The surface covered by this binder lies toward the C-terminal end of ribosome maturation factor RimM from Coxiellaceae. It spans several strands and their neighbouring loops, mixing aliphatic and aromatic side chains with polar and acidic ones. The binder is a 118-residue nanobody (VHH).

Target sequence: MKPNDKVIIGRLARPYGLRGWIKVVSFTHPIDNLLNHPTWQIQHNNEWQPLKLQAGKLHEPFLVVKLENIDDPETAKHYTNDLIAIERRALGALKEGDYYWTDLIGLAVVNTHGIELGTVDSLIETGSNDVLVVRSKERERLIPYTSYTIQSIDLEKKIIVVEWDADF

Starting nanobody: EVQLVESGGGLVQPGGSLTLSCAASGFTFSESFMLWYRQAPGKKRELVAGIVDDGVPVYMDSVKGRFTISRDNAKNSVYLQMNSLRAEDTAVYYCAAVDFSPPPSYYWGQGTLVTVSS

Modelled complex:
């Protein structure tokens, strides 16, 4: 599989409990979307490995998952900070308002007055709204991903239209 | 009328600390995204840090680990704790806000000068 055939959907965090469960940081919206995918690609030691998702649950404020063949906390510890992906062809239709972080990175950001604000460089995880880091030649902008701010997303044209003052 | 009033600027030696405050009025502070910008002489205004309405902070790489942004919704105030100050931190610091009450509105303060010098 070529690297660009994968969509990053989260990151494994620390072990949870004694039976090999692992905390997960989700990069999906809603945060439990990644539980809908029965096989995950885990980037372990710079190599992608398929692991089956055996169980998962929302244990607020975080998700916990059980992956195949990871049955104790010492084994689970080796996976801390490993990225989680799925193959792009496994993507289903998203509900309105849902997104994957990797689909947003690289998109051009234009405000409602037609002014180019830059390109999405990255996203920053928060507890309520993710924040787009939008970079142009001369500046960085932090644009919260909210219903008032995001006016439209066109993944084919690679454009996000935002309600955002160009001087901000 | 909307007001953002910065205070706490001054002269400080390298390695020192300073706390900036911004008192806000005239908009729904608890629903706002609050930001600190700075503008050094001869440079363009740059973003330093932001704090989302639920209190989650965001920092630019140049200040991460040295600066701490916080908000007090009861006092309609945002703060920037600046530690381990360097000469390159010398700038006019601006408080800024995005009020997401429809329609969204954008506000700037007047600025407070921070000078880091021996």
């Amino acid at each position: 599989m070529k690297p660009n055939d994968k969509v990053i959907i989260g990151r494994l965090a620390r072990p949870y409990g004694l039976r090999g469960w692992i905390k997960v940081v989700s990069f999906t919206h809603p945060i439990d979307n990644l539980l809908n995918h029965p096989t995950w690609q885990i980037q372990h030691n710079n190599e992608w490995q398929p692991l089956k998702l055996q169980a998962g649950k929302l244990h607020e404020p975080f998700l916990v998952v059980k992956l195949e063949n990871i049955d104790d906390p010492e084994t689970a510890k080796h996976y801390t900070n490993d990225l989680i992906a799925i193959e792009r062809r496994a993507l289903g239709a998203l509900k309105e308002g849902d997104y994957y972080w990797t689909d947003l990175i690289g998109l051009a950001v234009v405000n409602t007055h037609g002014i180019e604000l830059g390109t999405v460089d990255s996203l920053i995880e928060t507890g309520s709204n993710d924040v787009l880091v939008v970079r142009s030649k001369e500046r960085e902008r932090l644009i919260p991903y909210t219903s008032y701010t995001i006016q439209s997303i066109d993944l084919e044209k690679k454009i996000i239209v935002v309600e955002w003052d160009a001087d901000f | 009328e909307v007001q953002l009033v910065e205070s706490g600027g001054g002269l400080v030696q390298p390695g020192g600390s300073l706390t900036l405050s911004c008192a806000a009025s005239g908009f729904t502070f608890s629903e706002s995204f609050m930001l600190w910008y700075r503008q050094a002489p001869g440079k363009k205004r740059e973003l330093v840090a932001g704090i989302v309405d639920d209190g989650v902070p965001v920092y630019m790489d140049s200040v991460k680990g040295r600066f701490t942004i916080s908000r007090d919704n009861a006092k309609n105030s945002v703060y920037l704790q600046m530690n381990s100050l360097r000469a390159e931190d010398t700038a006019v610091y601006y408080c800024a806000a995005v009020d997401f009450s429809p329609p969204p509105s954008y506000y700037w303060g007047q600025g407070t000068l921070v000078t880091v010098s021996s």

However plausible they look, the structures and binding effects described here are all computed predictions, not measurements. Numbering runs sequentially along each chain, without an antibody scheme.

At the start, the nanobody's CDR2 lies against RimM's I124, T126, S128 and L142. CDR1 meets RimM's L142, P144 and F168, while CDR3 covers target loop residues including Y148, W164 and F168. Framework residues add further contacts. Each round mutates the template, meaning the best nanobody so far.

## Round 1: F33→Y

How is predicted binding affected by F33→Y? Negatively. In CDR1, F33 rests against RimM's L142 and P144. Tyrosine keeps the ring but adds a hydroxyl, which may be hard to accommodate beside these nonpolar side chains. The variant has no reliable modelled position on the target, so its new contacts are unknown. The template stays.

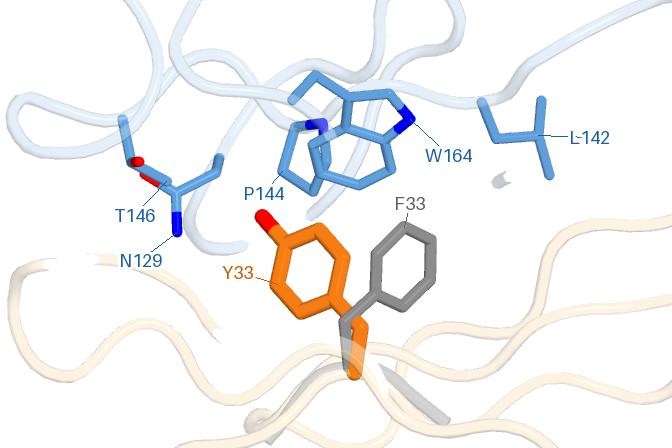
F33→Y is shown near RimM's L142, P144 and W164, with the old side chain gray, the new one orange and target residues blue. Here and below, any dashes link polar atoms that lie close in one sampled model; the text counts only contacts that most of the models share.

## Round 2: F33→Y, V56→L, Y107→V

Up, down or flat: predicted binding after F33→Y, V56→L and Y107→V? Down. In the template, V56 of CDR2 leans on RimM's T126, and Y107 of CDR3 only grazes RimM's F168. The variant cannot be placed with confidence. F33→Y is unfavorable alone and could explain the decline, leaving the other two mutations unresolved. None is kept.

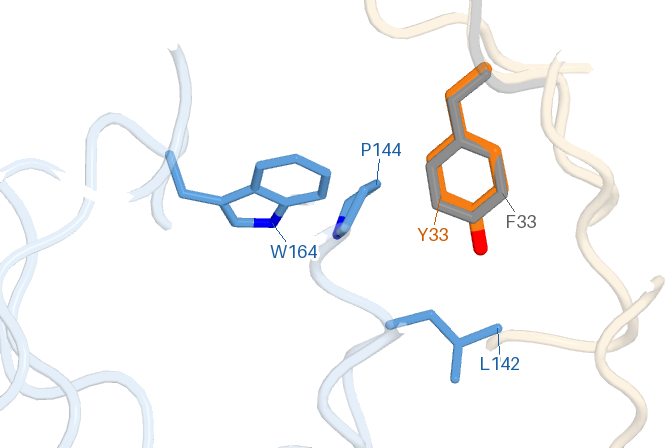
F33→Y appears beside RimM's L142, P144 and W164.

## Round 3: V52→E, F100→L, Y106→R

True or false: compared with the template, V52→E, F100→L and Y106→R change predicted binding very little. False; it deteriorates. V52 in CDR2 contacts RimM's T126. In CDR3, F100 lies against target P144 and W164, and Y106 against target W164, D165 and F168. Removing two rings and adding two charges plausibly disrupts this packing, but the new arrangement is uncertain and no single mutation can be blamed. All three are dropped.

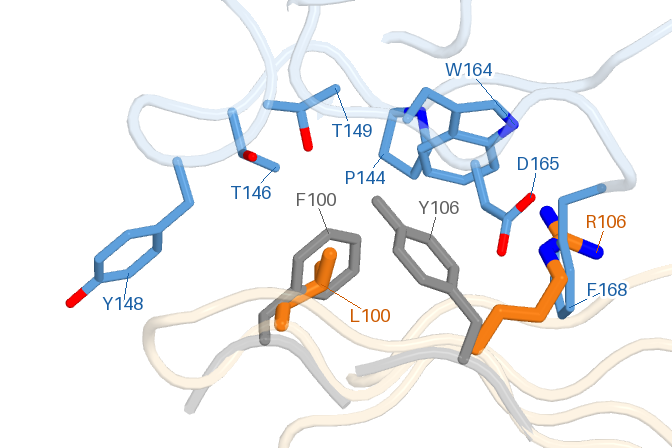
Y106→R and F100→L are shown with RimM's P144, Y148, W164, D165 and F168.

## Round 4: Y106→R

Is RimM expected to be bound less tightly after Y106→R alone? Yes, less tightly. Besides its ring contacts, the nanobody's Y106 hydrogen-bonds to the backbone of target E163 and D165. Arginine might seem suited to those acidic neighbours, yet no dependable pose emerges. The likely inference is that a ring against RimM's W164 and F168 matters more than complementary charge. Y106 stays in the template.

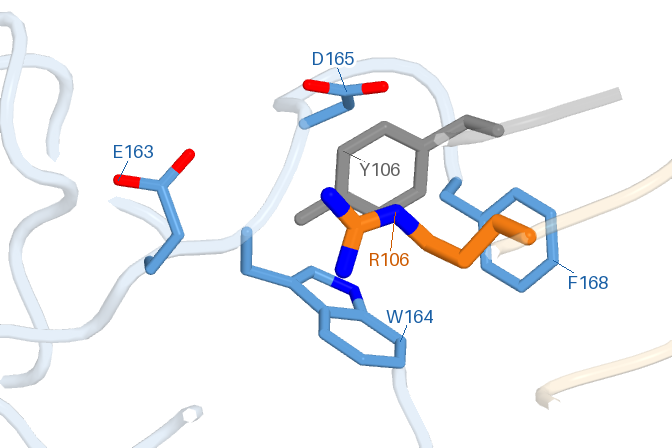
Y106→R appears among RimM's E163, W164, D165 and F168.

## Round 5: F33→I, V56→W, F100→S

Do F33→I, V56→W and F100→S together tend to improve or spoil predicted binding? They tend to spoil it. Both phenylalanines that meet RimM's P144 disappear, one becoming a branched aliphatic residue and the other a small polar one. Meanwhile, a bulky indole replaces the valine beside target T126. Lost aromatic packing is a reasonable guess, though the variant's placement is unclear and the effects cannot be separated. The template is unchanged.

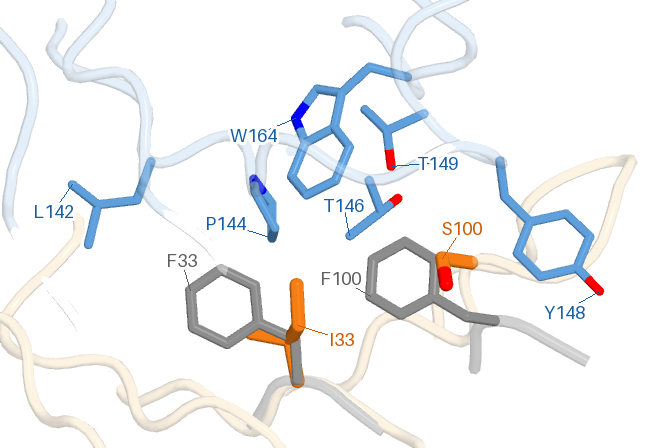
F33→I and F100→S are shown near RimM's L142, P144, Y148 and W164.

## Round 6: L35→Y

How does L35→Y affect modelled binding? Negatively. L35 in CDR1 is one of several nanobody side chains gathered around RimM's terminal F168, along with Y37, A96, V98, Y106 and W108. Tyrosine is longer and more rigid than leucine and may crowd that shared space, although no trustworthy pose confirms this. Leucine is retained.

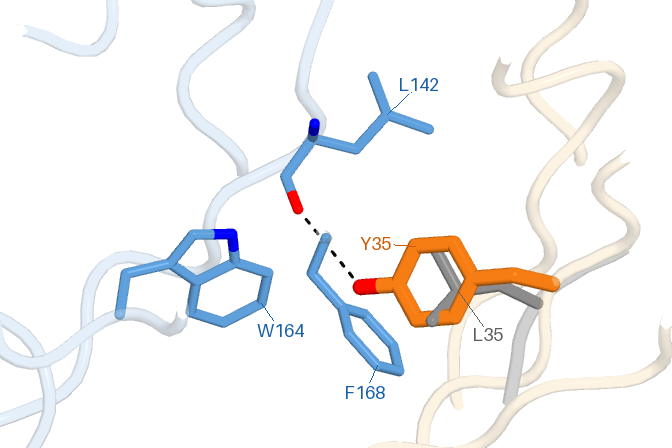
L35→Y appears with RimM's L142, W164 and F168.

## Round 7: Y107→W

Up, down or flat: expected binding after Y107→W? Down. This CDR3 tyrosine makes only glancing contact with RimM's F168, and the tryptophan variant's position is unresolved. The contacts do not explain the loss, and the mutation is dropped.

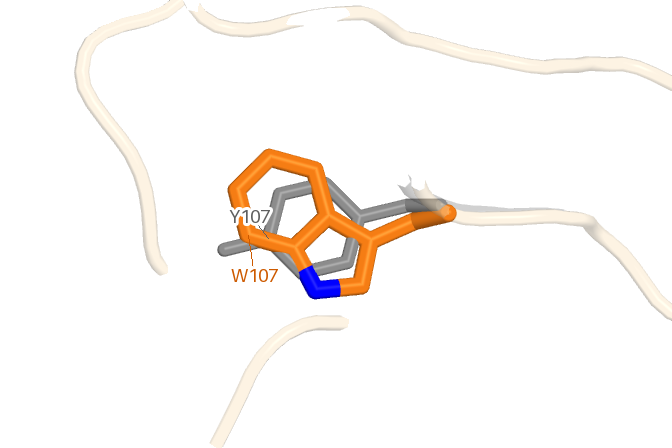
Y107→W is shown with no target residue close enough to draw.

## Round 8: D53→G, V56→K, P102→W

True or false: D53→G, V56→K and P102→W leave predicted binding close to the template's. False; it improves. In CDR2, D53 only brushes RimM's S128 and N129, and glycine makes no steady target contact. K56 preserves valine's packing against target T126 and adds a backbone-to-backbone hydrogen bond with it, a bond that does not use the lysine's charge. In CDR3, W102 meets RimM's Y148 as proline does, while F100 loses its contact with target W164.

Glycine may let CDR2 settle differently, and tryptophan offers the target's tyrosine a broader surface, but the gain belongs to the set. All three mutations enter the new template.

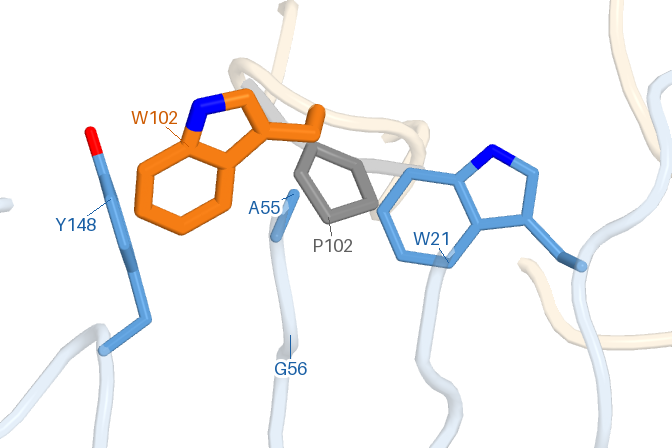
P102→W is shown with RimM's W21, A55, G56 and Y148.

## Round 9: G50→Q

Is RimM predicted to be held less tightly after G50→Q? Yes, far less tightly. G50 in CDR2 sits just within reach of L142 on a target strand. Such light contact need not mean spare room: glutamine may force a long polar side chain against the leucine. No convincing pose is found, and glycine stays.

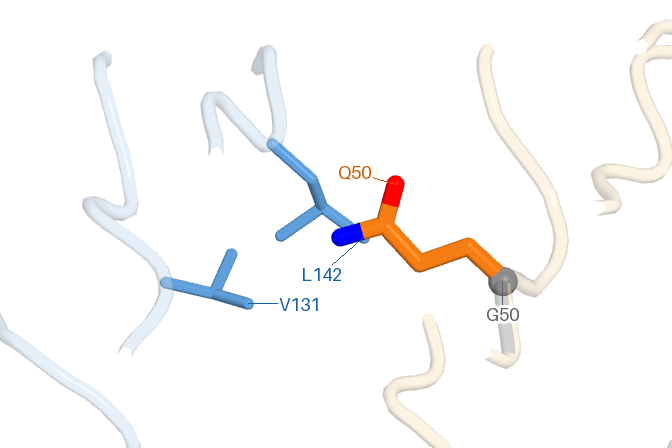
G50→Q appears near RimM's V131 and L142.

## Round 10: K56→V, V58→S, W102→P

Would you expect K56→V, V58→S and W102→P to improve or spoil binding? They are predicted to spoil it badly. Two mutations restore starting residues, removing the lysine at target T126 and the tryptophan at target Y148. The third puts a small polar serine in CDR2 where V58 nestles against RimM's I124 and L142. Either the reversions or the loss of nonpolar packing could be responsible, and the new contacts are uncertain. The template stands.

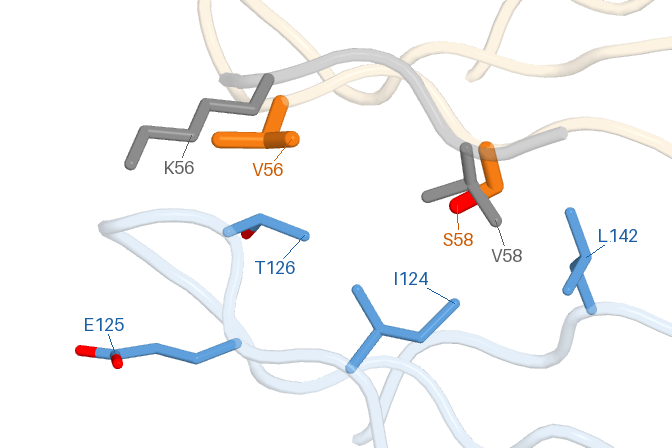
V58→S and K56→V are shown beside RimM's I124, E125, T126 and L142.

## Round 11: V52→N

How is computed binding affected by V52→N? Very negatively. In the current template, V52 of CDR2 only skims RimM's T126, S128 and N129. Asparagine could in principle hydrogen-bond to that polar loop, but the variant has no well-defined placement. These faint contacts do not explain so large a loss; perhaps valine helps shape CDR2. It is retained.

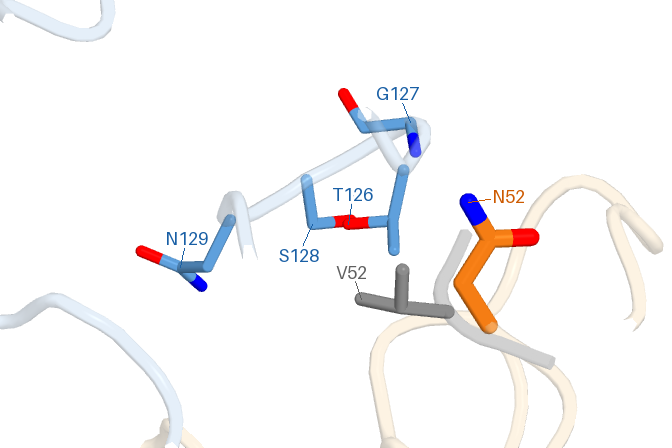
V52→N appears alongside RimM's T126, G127, S128 and N129.

## Round 12: F33→Y, G55→S, F100→Q

Up, down or flat: predicted binding after F33→Y, G55→S and F100→Q? Sharply down. The template's F33 now contacts RimM's W164 as well as L142 and P144. F100 also rests on target P144, while G55 in CDR2 lightly meets target T126 and S128. Added polarity around the proline is a plausible cause, but without a secure pose or separate tests on this template, each mutation's share is unknown. None is carried forward.

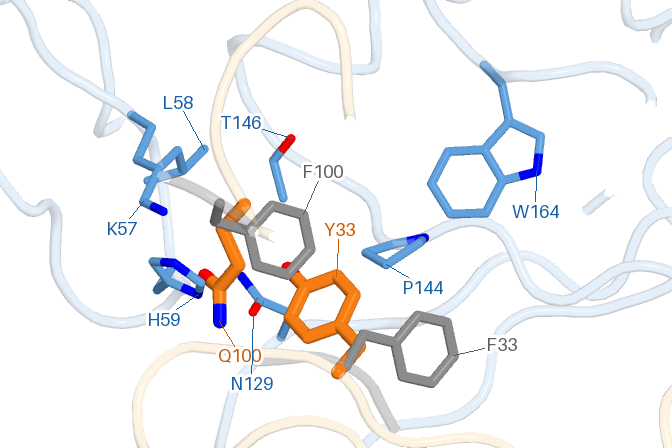
F33→Y and F100→Q are shown with target residues including N129, P144, T146 and W164.

## Round 13: F33→V

True or false: relative to the template, F33→V makes little difference to modelled binding. False; it deteriorates greatly. Valine remains hydrophobic but is probably too short to span RimM's L142, P144 and W164, though its own contacts cannot be established. Together with the tyrosine result, this suggests that the position needs both the reach of phenylalanine and its nonpolar tip. F33 stays.

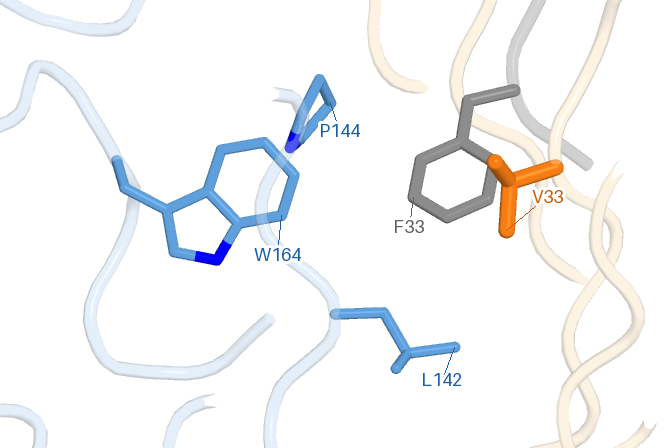
F33→V appears beside RimM's L142, P144 and W164.

## Round 14: V98→L

Will RimM be bound less tightly after V98→L? Yes, according to the prediction. V98 in CDR3 fits against the target's W164 and F168. Leucine is also nonpolar, but it is one carbon larger and branches farther from the backbone. Shape is therefore the likely problem, although the variant cannot be reliably positioned. The template keeps valine.

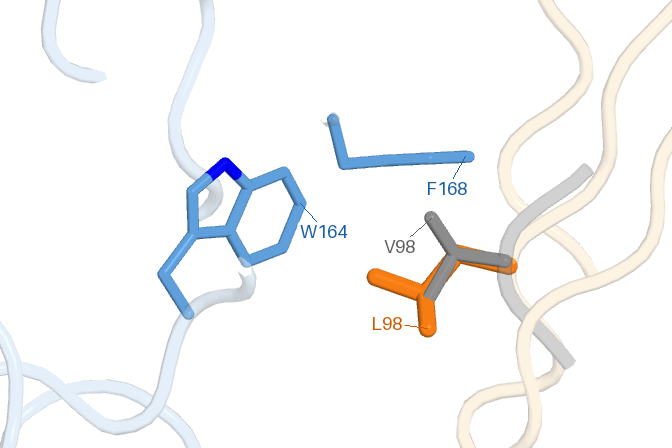
V98→L is shown with RimM's W164 and F168.

## Round 15: Y106→F

Does Y106→F tend to improve or spoil predicted binding? It improves it greatly. In this template, Y106 of CDR3 lies against RimM's W164, D165 and F168 but no longer shows the hydrogen bonds of the starting design. Phenylalanine keeps all three packing partners. Elsewhere, the nanobody's F100 gains contact with target T146, and its P103 with target E163.

Removing a hydroxyl that lacks a target partner may make the ring easier to bury. This also fits the decline with arginine, which gives up the ring altogether. F106 joins the template.

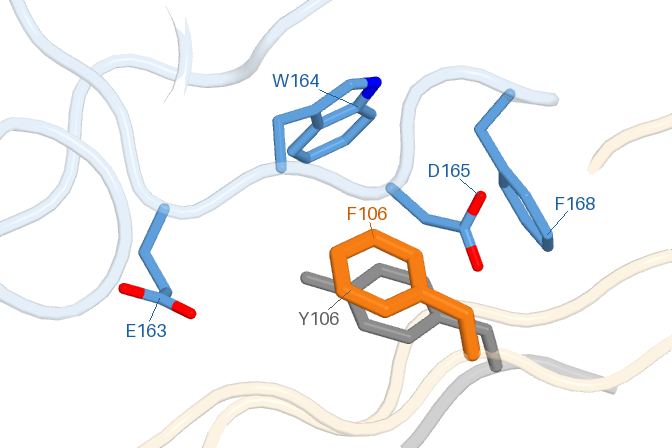
Y106→F appears among RimM's E163, W164, D165 and F168.

## Round 16: D54→K

How is predicted binding affected by D54→K? It isn't, really. D54 in CDR2 hydrogen-bonds to RimM's S128 in the starting design but only grazes it in this template, as does lysine. The nanobody's V52 trades contact with target N129 for P144, and its W108 loses contact with target D167. So peripheral a position apparently tolerates either charge. The template keeps D54.

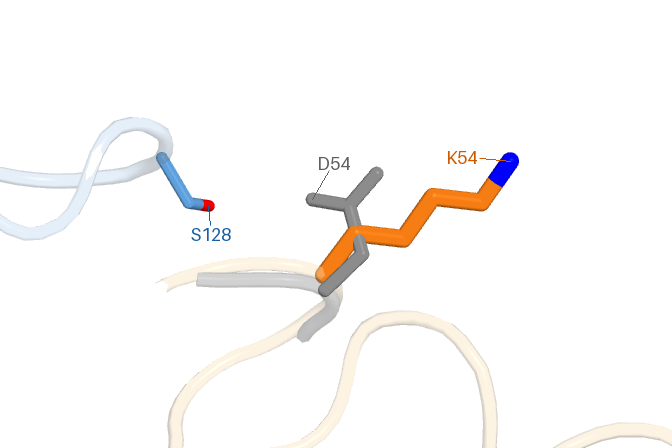
D54→K is shown near RimM's S128.

## What RimM favors

The best design overall is the round 15 template, carrying D53→G, V56→K, P102→W and Y106→F. It is predicted to bind far better than the start, with moderate confidence in the modelled interface.

Final nanobody: EVQLVESGGGLVQPGGSLTLSCAASGFTFSESFMLWYRQAPGKKRELVAGIVGDGKPVYMDSVKGRFTISRDNAKNSVYLQMNSLRAEDTAVYYCAAVDFSWPPSFYWGQGTLVTVSS

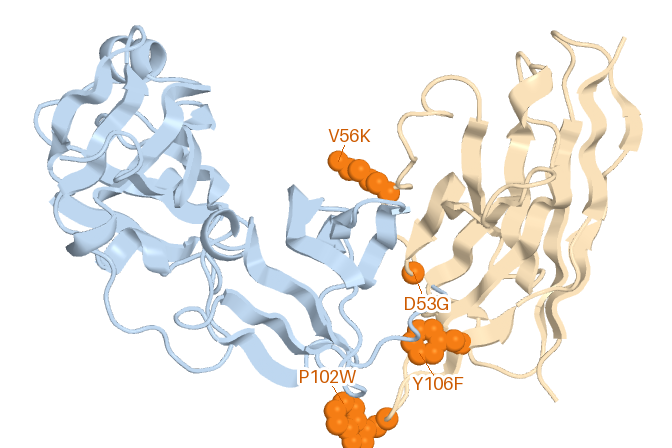
The whole final complex shows RimM in pale blue and the nanobody in pale orange, with side chains that differ from the start as orange spheres.

The predictions favor closely fitted nonpolar side chains around RimM's W164 and F168. On the nanobody, that means phenylalanine at 106, valine at 98 and leucine at 35, supported by Y37, A96 and W108. Over the target's L142 and P144, they favor phenylalanine at binder position 33. The nanobody's L47, V58 and M60 cover the adjoining strand surface, and its F100 reaches target P144, T146, Y148 and T149, although V58 and F100 are only ever mutated alongside other residues.

The predictions also favor keeping the binder's G50 and V52, and taking G53, K56 and W102 as a set, while position 54 accepts aspartate or lysine. They disfavor tyrosine or valine at 33, arginine at 106, polar amides at 50 and 52, and the larger side chains tried at 35, 98 and 107.